# An antibody Fv against a bacterial DUF2442 domain-containing protein

The Fv covered a mixed surface of the DUF2442 domain-containing protein: a loop bearing a glutamate and a histidine, the strands beside it, and a helical patch. All structures and binding outcomes here were predictions, with no experimental measurements behind them.

Target sequence: MLLDVVKVTPSEHRWLVLDFENGEKRCFDMRPLLDQKPWDRIKSATLFERVFIENGTVAWPGNIDIAPETLYDLSVPVPS

Starting Fv: VH: QVQLVQSGAEVKKPGASVKVSCKASGYTFTDDHMHWVRQAPGQGLEWMGYINPGSGETKYNEKFKGKATMTSDTSASTAYMELSSLRSDDTAVYYCARYVYDGGIYTSYWGQGTTVTVSS VL: DIVMTQSPSTLSASVGDRVTITCKASQSVIIFVAWYQQKPGKAPKLLISDATNLQSGVPSRFSGSGSGTEFTLTISSLQPDDFATYFCQQSFLYPYTFGQGTKLEIK

Numbering is sequential along each chain. Each step mutated the best design so far, and its mutations were carried forward only where stated.

## The histidine loop and its neighbors

In step 1, heavy-chain Asp31Ser + Tyr101Pro gave a predicted binder about equivalent to the start. Position 31 still hydrogen-bonded to target Ala45, backbone to backbone, which needs no particular side chain. Proline lay against target Arg14 and Arg31 as tyrosine had.

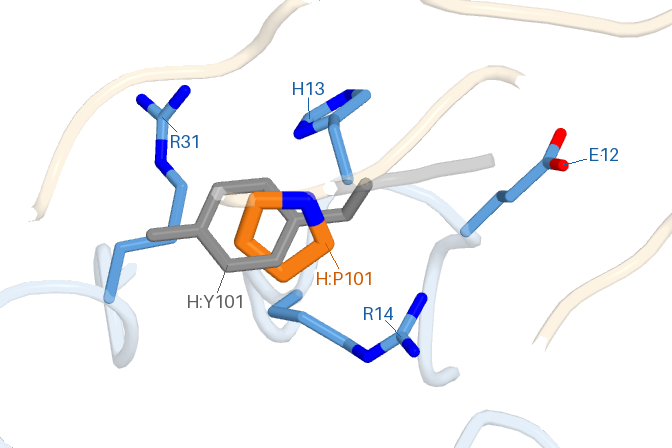
Heavy-chain Tyr101Pro, with the old side chain gray, the new one orange, and target Glu12, His13, Arg14 and Arg31 blue. Here and below, any dashes link polar atoms that lie close in one sampled model; a bond that most other predictions lack is treated as absent in the text.

Step 2 evaluated light-chain Asp50Ala + Ser91Tyr, and the prediction was strongly unfavorable. Both original residues had hydrogen-bonded to target His13, and the aspartate had formed a salt bridge with target Arg31. The mutant could not be placed reliably, so lost polar bonds and crowding by tyrosine remained possible explanations only.

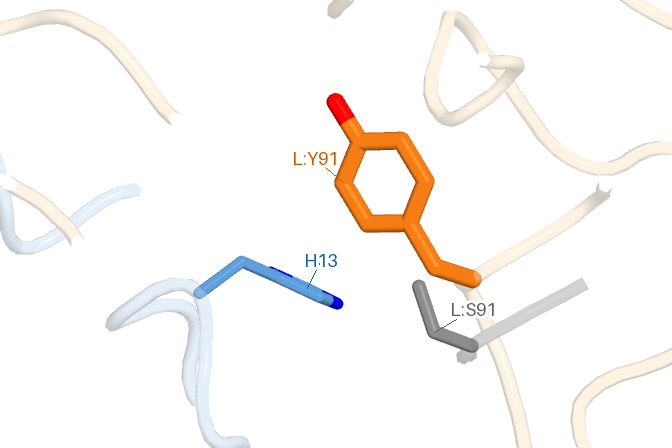
Light-chain Ser91Tyr beside target His13.

In step 3, heavy-chain Gly54Pro + light-chain Ser28Arg + Ile30Phe + Asp50Ser was predicted to be highly detrimental to binding. The isoleucine had rested on target Cys27, and the aspartate serving target His13 and Arg31 was again removed. No trustworthy arrangement of the complex emerged to show which change mattered.

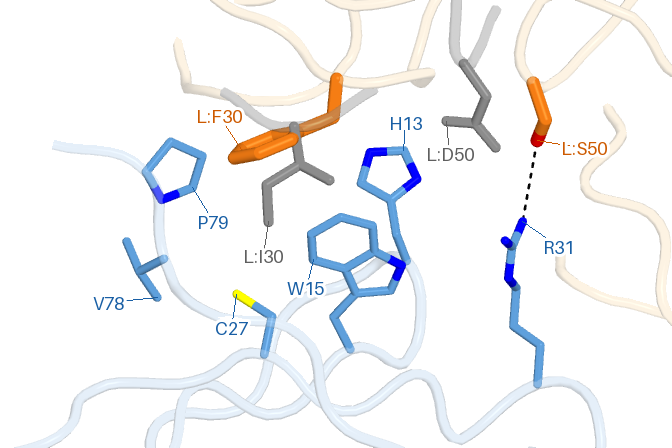
Light-chain Ile30Phe + Asp50Ser near target His13, Trp15, Cys27 and Arg31.

For step 4, heavy-chain Gly54Leu + light-chain Ser91Asp, the computed binding outlook was positive, and both were kept. Leucine packed against target Thr46, which glycine had only grazed. The backbones of heavy-chain Thr30 and Asp31 gained hydrogen bonds to that threonine, while heavy-chain Asn52 lost its own. The new aspartate preserved serine's bonds to target His13, and a carboxylate may accept them more readily, though neither mutation was tested alone.

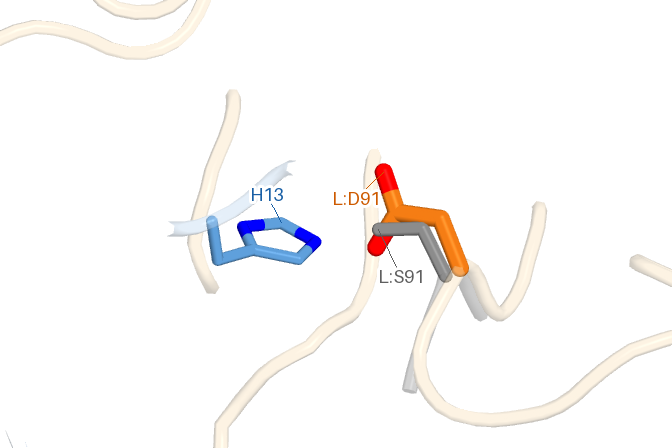
Light-chain Ser91Asp beside target His13.

In step 5, heavy-chain His35Tyr + light-chain Asp91His shifted predicted binding sharply for the worse. Tyrosine maintained the hydrogen bond to target Glu12. Target His13, however, lost its bonds to the side chains at light-chain positions 91 and 50, suggesting that a bulky ring disturbed the acceptors around it.

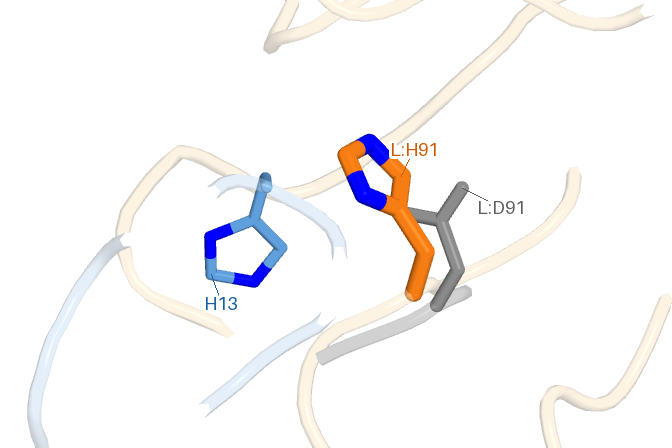
Light-chain Asp91His beside target His13.

## The helical patch and the loop glutamate

Following heavy-chain His33Leu + Ile105Glu in step 6, the modelled complex showed greatly improved binding, and both were carried forward. Histidine had hydrogen-bonded to target Glu12 and Glu49; leucine packed against these and target Thr46. Heavy-chain Tyr50 now bonded to target Glu49, and heavy-chain Asn52 to the backbone of target Thr46, although light-chain Asp50 lost its salt bridge. Position 105 made no lasting contact either way, so a better fit by leucine was the likelier, unproven, cause.

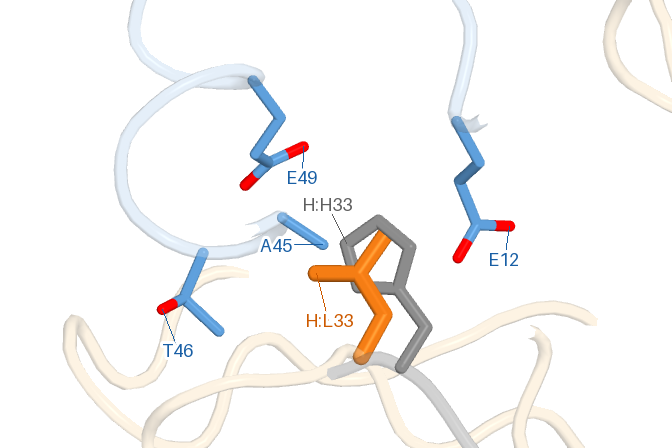
Heavy-chain His33Leu among target Glu12, Ala45, Thr46 and Glu49.

In step 7, heavy-chain Leu33Asn + Leu54Gly made a far poorer predicted binder than the best design so far. Asparagine restored hydrogen bonds to target Glu12 and Glu49, but both positions gave up their packing on target Thr46, and heavy-chain Tyr50 let go of target Glu49. Nonpolar coverage of this helix appeared to be worth more than the recovered bonds.

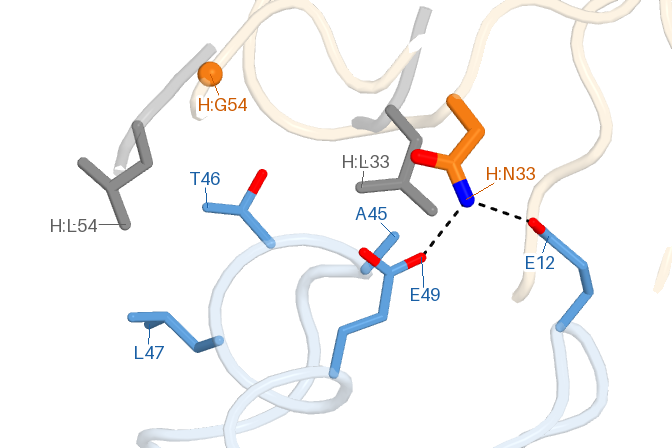
Heavy-chain Leu33Asn + Leu54Gly near target Glu12, Thr46, Leu47 and Glu49.

Step 8 tested heavy-chain Leu54Gly + light-chain Asp91Asn, and the computed call was unfavorable. Glycine had no side chain to cover target Thr46 and Leu47. Asparagine still hydrogen-bonded to target His13, but the backbone bond there disappeared. Either loss could have contributed.

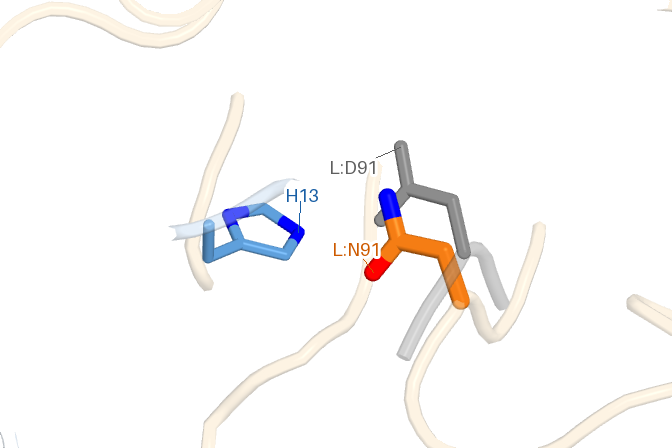
Light-chain Asp91Asn beside target His13.

In step 9, heavy-chain His35Lys + Glu57Asn + light-chain Phe32Met + Tyr96Arg was detrimental to predicted binding. Asparagine replaced a like-charge encounter with target Glu49 by a hydrogen bond. Yet lysine and arginine, despite their positive charge, lost the bonds their predecessors had made to target Glu12, and methionine slid from target His13 toward Cys27. The loosened hold on the loop probably outweighed the gain.

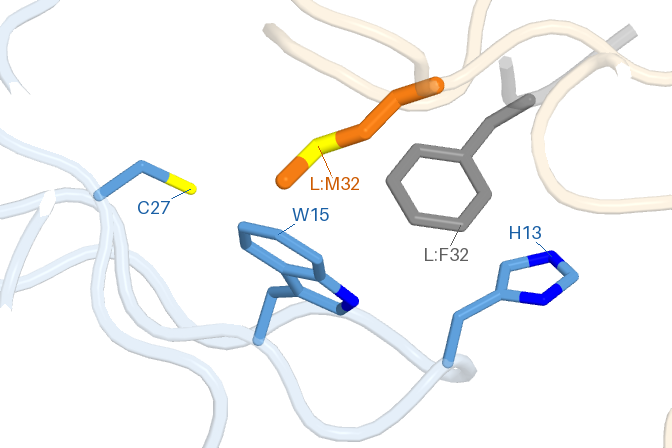
Light-chain Phe32Met near target His13, Trp15 and Cys27.

For step 10, heavy-chain Asn52Tyr + Pro53Gln + light-chain Ser28Glu + Asp91Gln, the predicted outlook was strongly negative. The asparagine had bonded to target Thr46 and Glu49, and the aspartate to target His13, whereas the proline and serine were marginal. Larger replacements may not have fitted, but the modelled complex was too uncertain to tell.

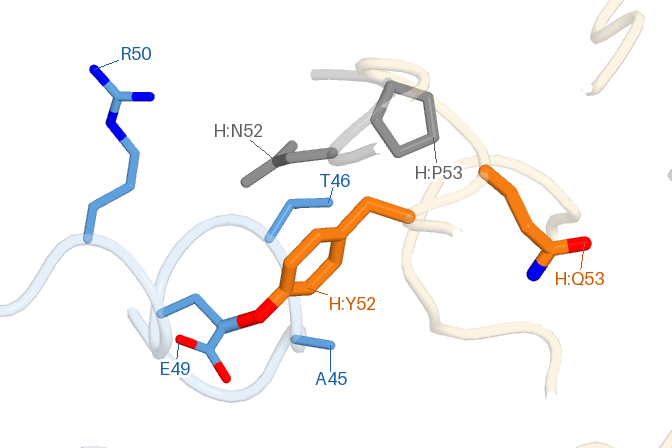
Heavy-chain Asn52Tyr + Pro53Gln near target Ala45, Thr46, Glu49 and Arg50.

## The strands

In step 11, heavy-chain Asp31Ser + light-chain Ile30Thr shifted computed binding unfavorably. Serine kept the backbone bonds to target Ala45 and Thr46 but no longer leaned on Ser44. The smaller, more polar threonine left target Trp15 for Val78. Since the serine had been tolerated in step 1, lost hydrophobic contact with the tryptophan seemed the more plausible cause.

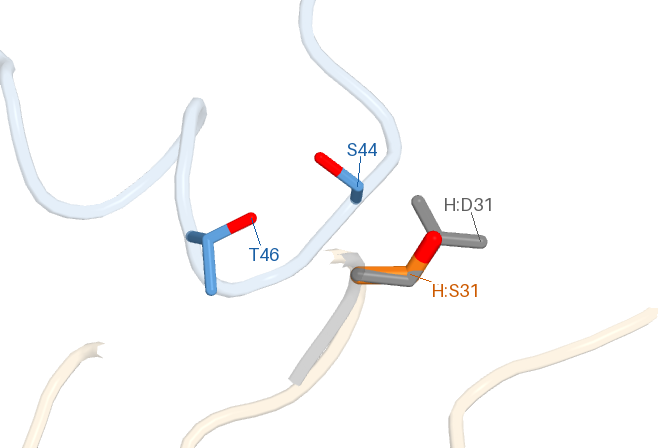
Heavy-chain Asp31Ser beside target Ser44 and Thr46.

After heavy-chain Tyr99Asn + light-chain Phe92Ile in step 12, the complex showed essentially unchanged predicted binding. Asparagine gained a hydrogen bond to target Glu12 as light-chain Tyr94 lost its own, and isoleucine surrendered most of phenylalanine's contact with target Ser11 and Val17. Gains and losses may have cancelled.

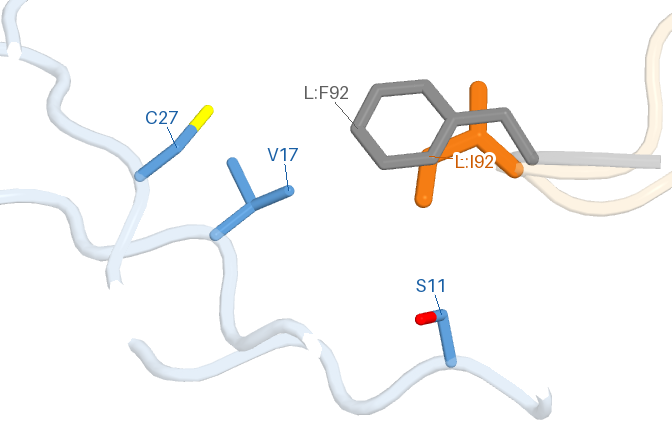
Light-chain Phe92Ile near target Ser11, Val17 and Cys27.

In step 13, heavy-chain Tyr101Val + light-chain Ser28Ile made the Fv a poorer predicted binder. Valine touched target His13 and Arg14 but no longer Arg31, while isoleucine settled against target Pro79. Contact with target Arg31, which proline had preserved in step 1, may have mattered more than this peripheral gain.

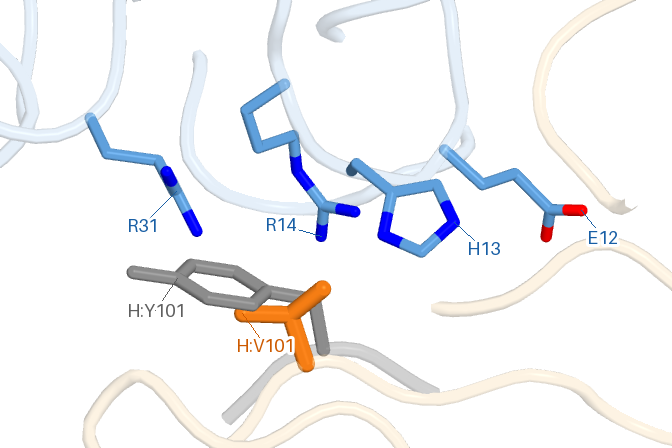
Heavy-chain Tyr101Val near target Glu12, His13, Arg14 and Arg31.

## The arginines and the rim

Step 14 evaluated heavy-chain Ser55Gln + Tyr106Arg + light-chain Ser28Tyr + Phe32Tyr, and the prediction was unfavorable. Glutamine reached target Arg50, light-chain Tyr28 lay on target Val78 and Pro79, and light-chain Tyr32 hydrogen-bonded to target Trp15. Against these additions, arginine lost the old tyrosine's packing on target Glu12, a possible but not isolated cause.

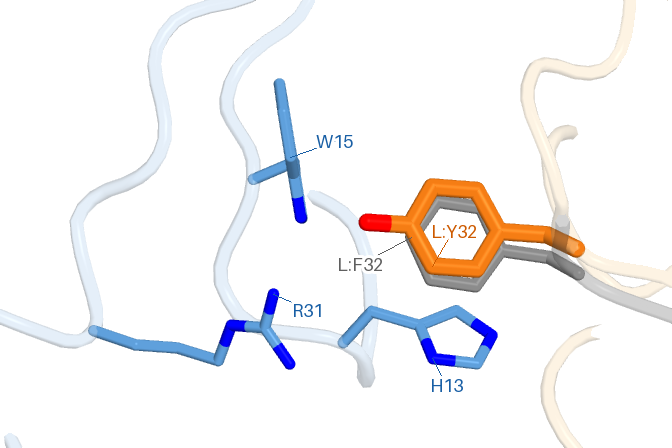
Light-chain Phe32Tyr near target His13, Trp15 and Arg31.

In step 15, heavy-chain Ser55Thr + Tyr101Glu + Gly103Asp + light-chain Tyr94Ile was predicted to benefit binding, and all were kept. Threonine, with its extra methyl group, packed against target Arg50. Glutamate lay against target Arg14 and Arg31, where its charge may have helped, although no salt bridge appeared. The other mutations looked less helpful: aspartate sat near the like-charged target Asp35, and isoleucine dropped tyrosine's bond to target Glu12.

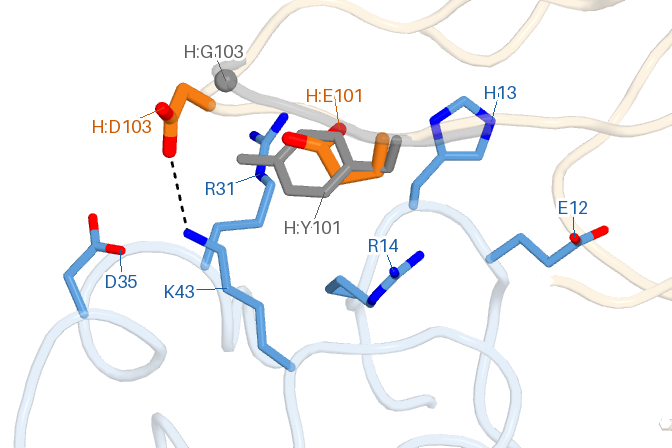
Heavy-chain Tyr101Glu + Gly103Asp near target Arg14, Arg31, Asp35 and Lys43.

For step 16, heavy-chain Thr30Leu + Glu101Met + Tyr106Arg + light-chain Phe32Ile, the computed outlook was negative. Every mutated position kept its partners, so direct contacts explained little. Elsewhere, heavy-chain Leu33 left target Glu49 and light-chain Asp91 lost a bond to target His13. A more positive binder loop near the target's arginines may also have hurt.

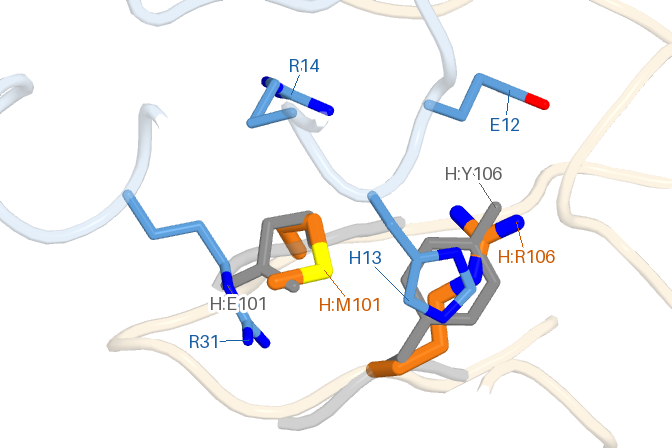
Heavy-chain Glu101Met + Tyr106Arg near target Glu12, His13, Arg14 and Arg31.

In step 17, heavy-chain Leu54Arg + Asp103Arg left predicted binding about where it was, and neither was kept. Arginine at 54 covered target Thr46 and Leu47 as leucine had, presumably with its aliphatic stem, and added hydrogen bonds to target Ser44 and Thr46. Arginine at 103 removed the like-charge pairing with target Asp35 but found no stable partner.

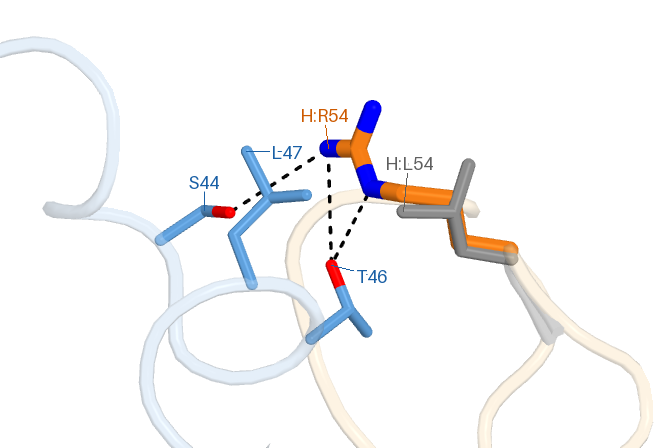
Heavy-chain Leu54Arg beside target Ser44, Thr46 and Leu47.

## The whole interface

The best design overall came from step 15 and was predicted to bind far better than the start, with a confidently modelled interface. It carried heavy-chain His33Leu + Gly54Leu + Ser55Thr + Tyr101Glu + Gly103Asp + Ile105Glu and light-chain Ser91Asp + Tyr94Ile.

Final Fv: VH: QVQLVQSGAEVKKPGASVKVSCKASGYTFTDDLMHWVRQAPGQGLEWMGYINPLTGETKYNEKFKGKATMTSDTSASTAYMELSSLRSDDTAVYYCARYVEDDGEYTSYWGQGTTVTVSS VL: DIVMTQSPSTLSASVGDRVTITCKASQSVIIFVAWYQQKPGKAPKLLISDATNLQSGVPSRFSGSGSGTEFTLTISSLQPDDFATYFCQQDFLIPYTFGQGTKLEIK

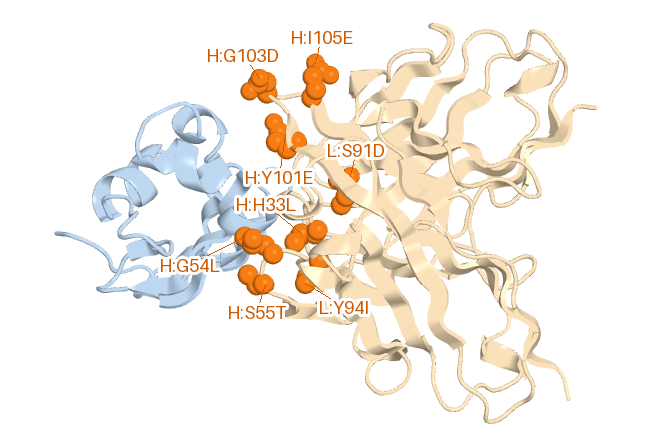
The final complex, with the target pale blue, the binder pale orange, and side chains that differ from the start as orange spheres.

On the target's helical patch, the predictions favored leucine at heavy-chain 33 and a side chain long enough to cover target Thr46 and Leu47 at heavy-chain 54. Around these, heavy-chain Tyr50 and Asn52 hydrogen-bonded to target Glu49, and heavy-chain 30 and 31 contributed backbone bonds.

At the loop, they favored compact acceptors for target His13, namely aspartates at light-chain 50 and 91, and the donors heavy-chain His35 and light-chain Tyr96 for target Glu12. Heavy-chain Tyr106 and light-chain Ile30 and Phe32 supplied aromatic or hydrophobic packing over the loop and strands. Heavy-chain 101 fared best in designs where it touched target Arg14 and Arg31, perhaps helped by a negative charge.

Because mutations always came in groups, these preferences remained inferences. The predictions argued against removing light-chain Asp50, putting bulky residues at light-chain 91, polar residues at heavy-chain 33 or glycine at heavy-chain 54, and replacing the rings around target Glu12 with lysine or arginine. Extra contacts at the rim did not make up for losses at the center.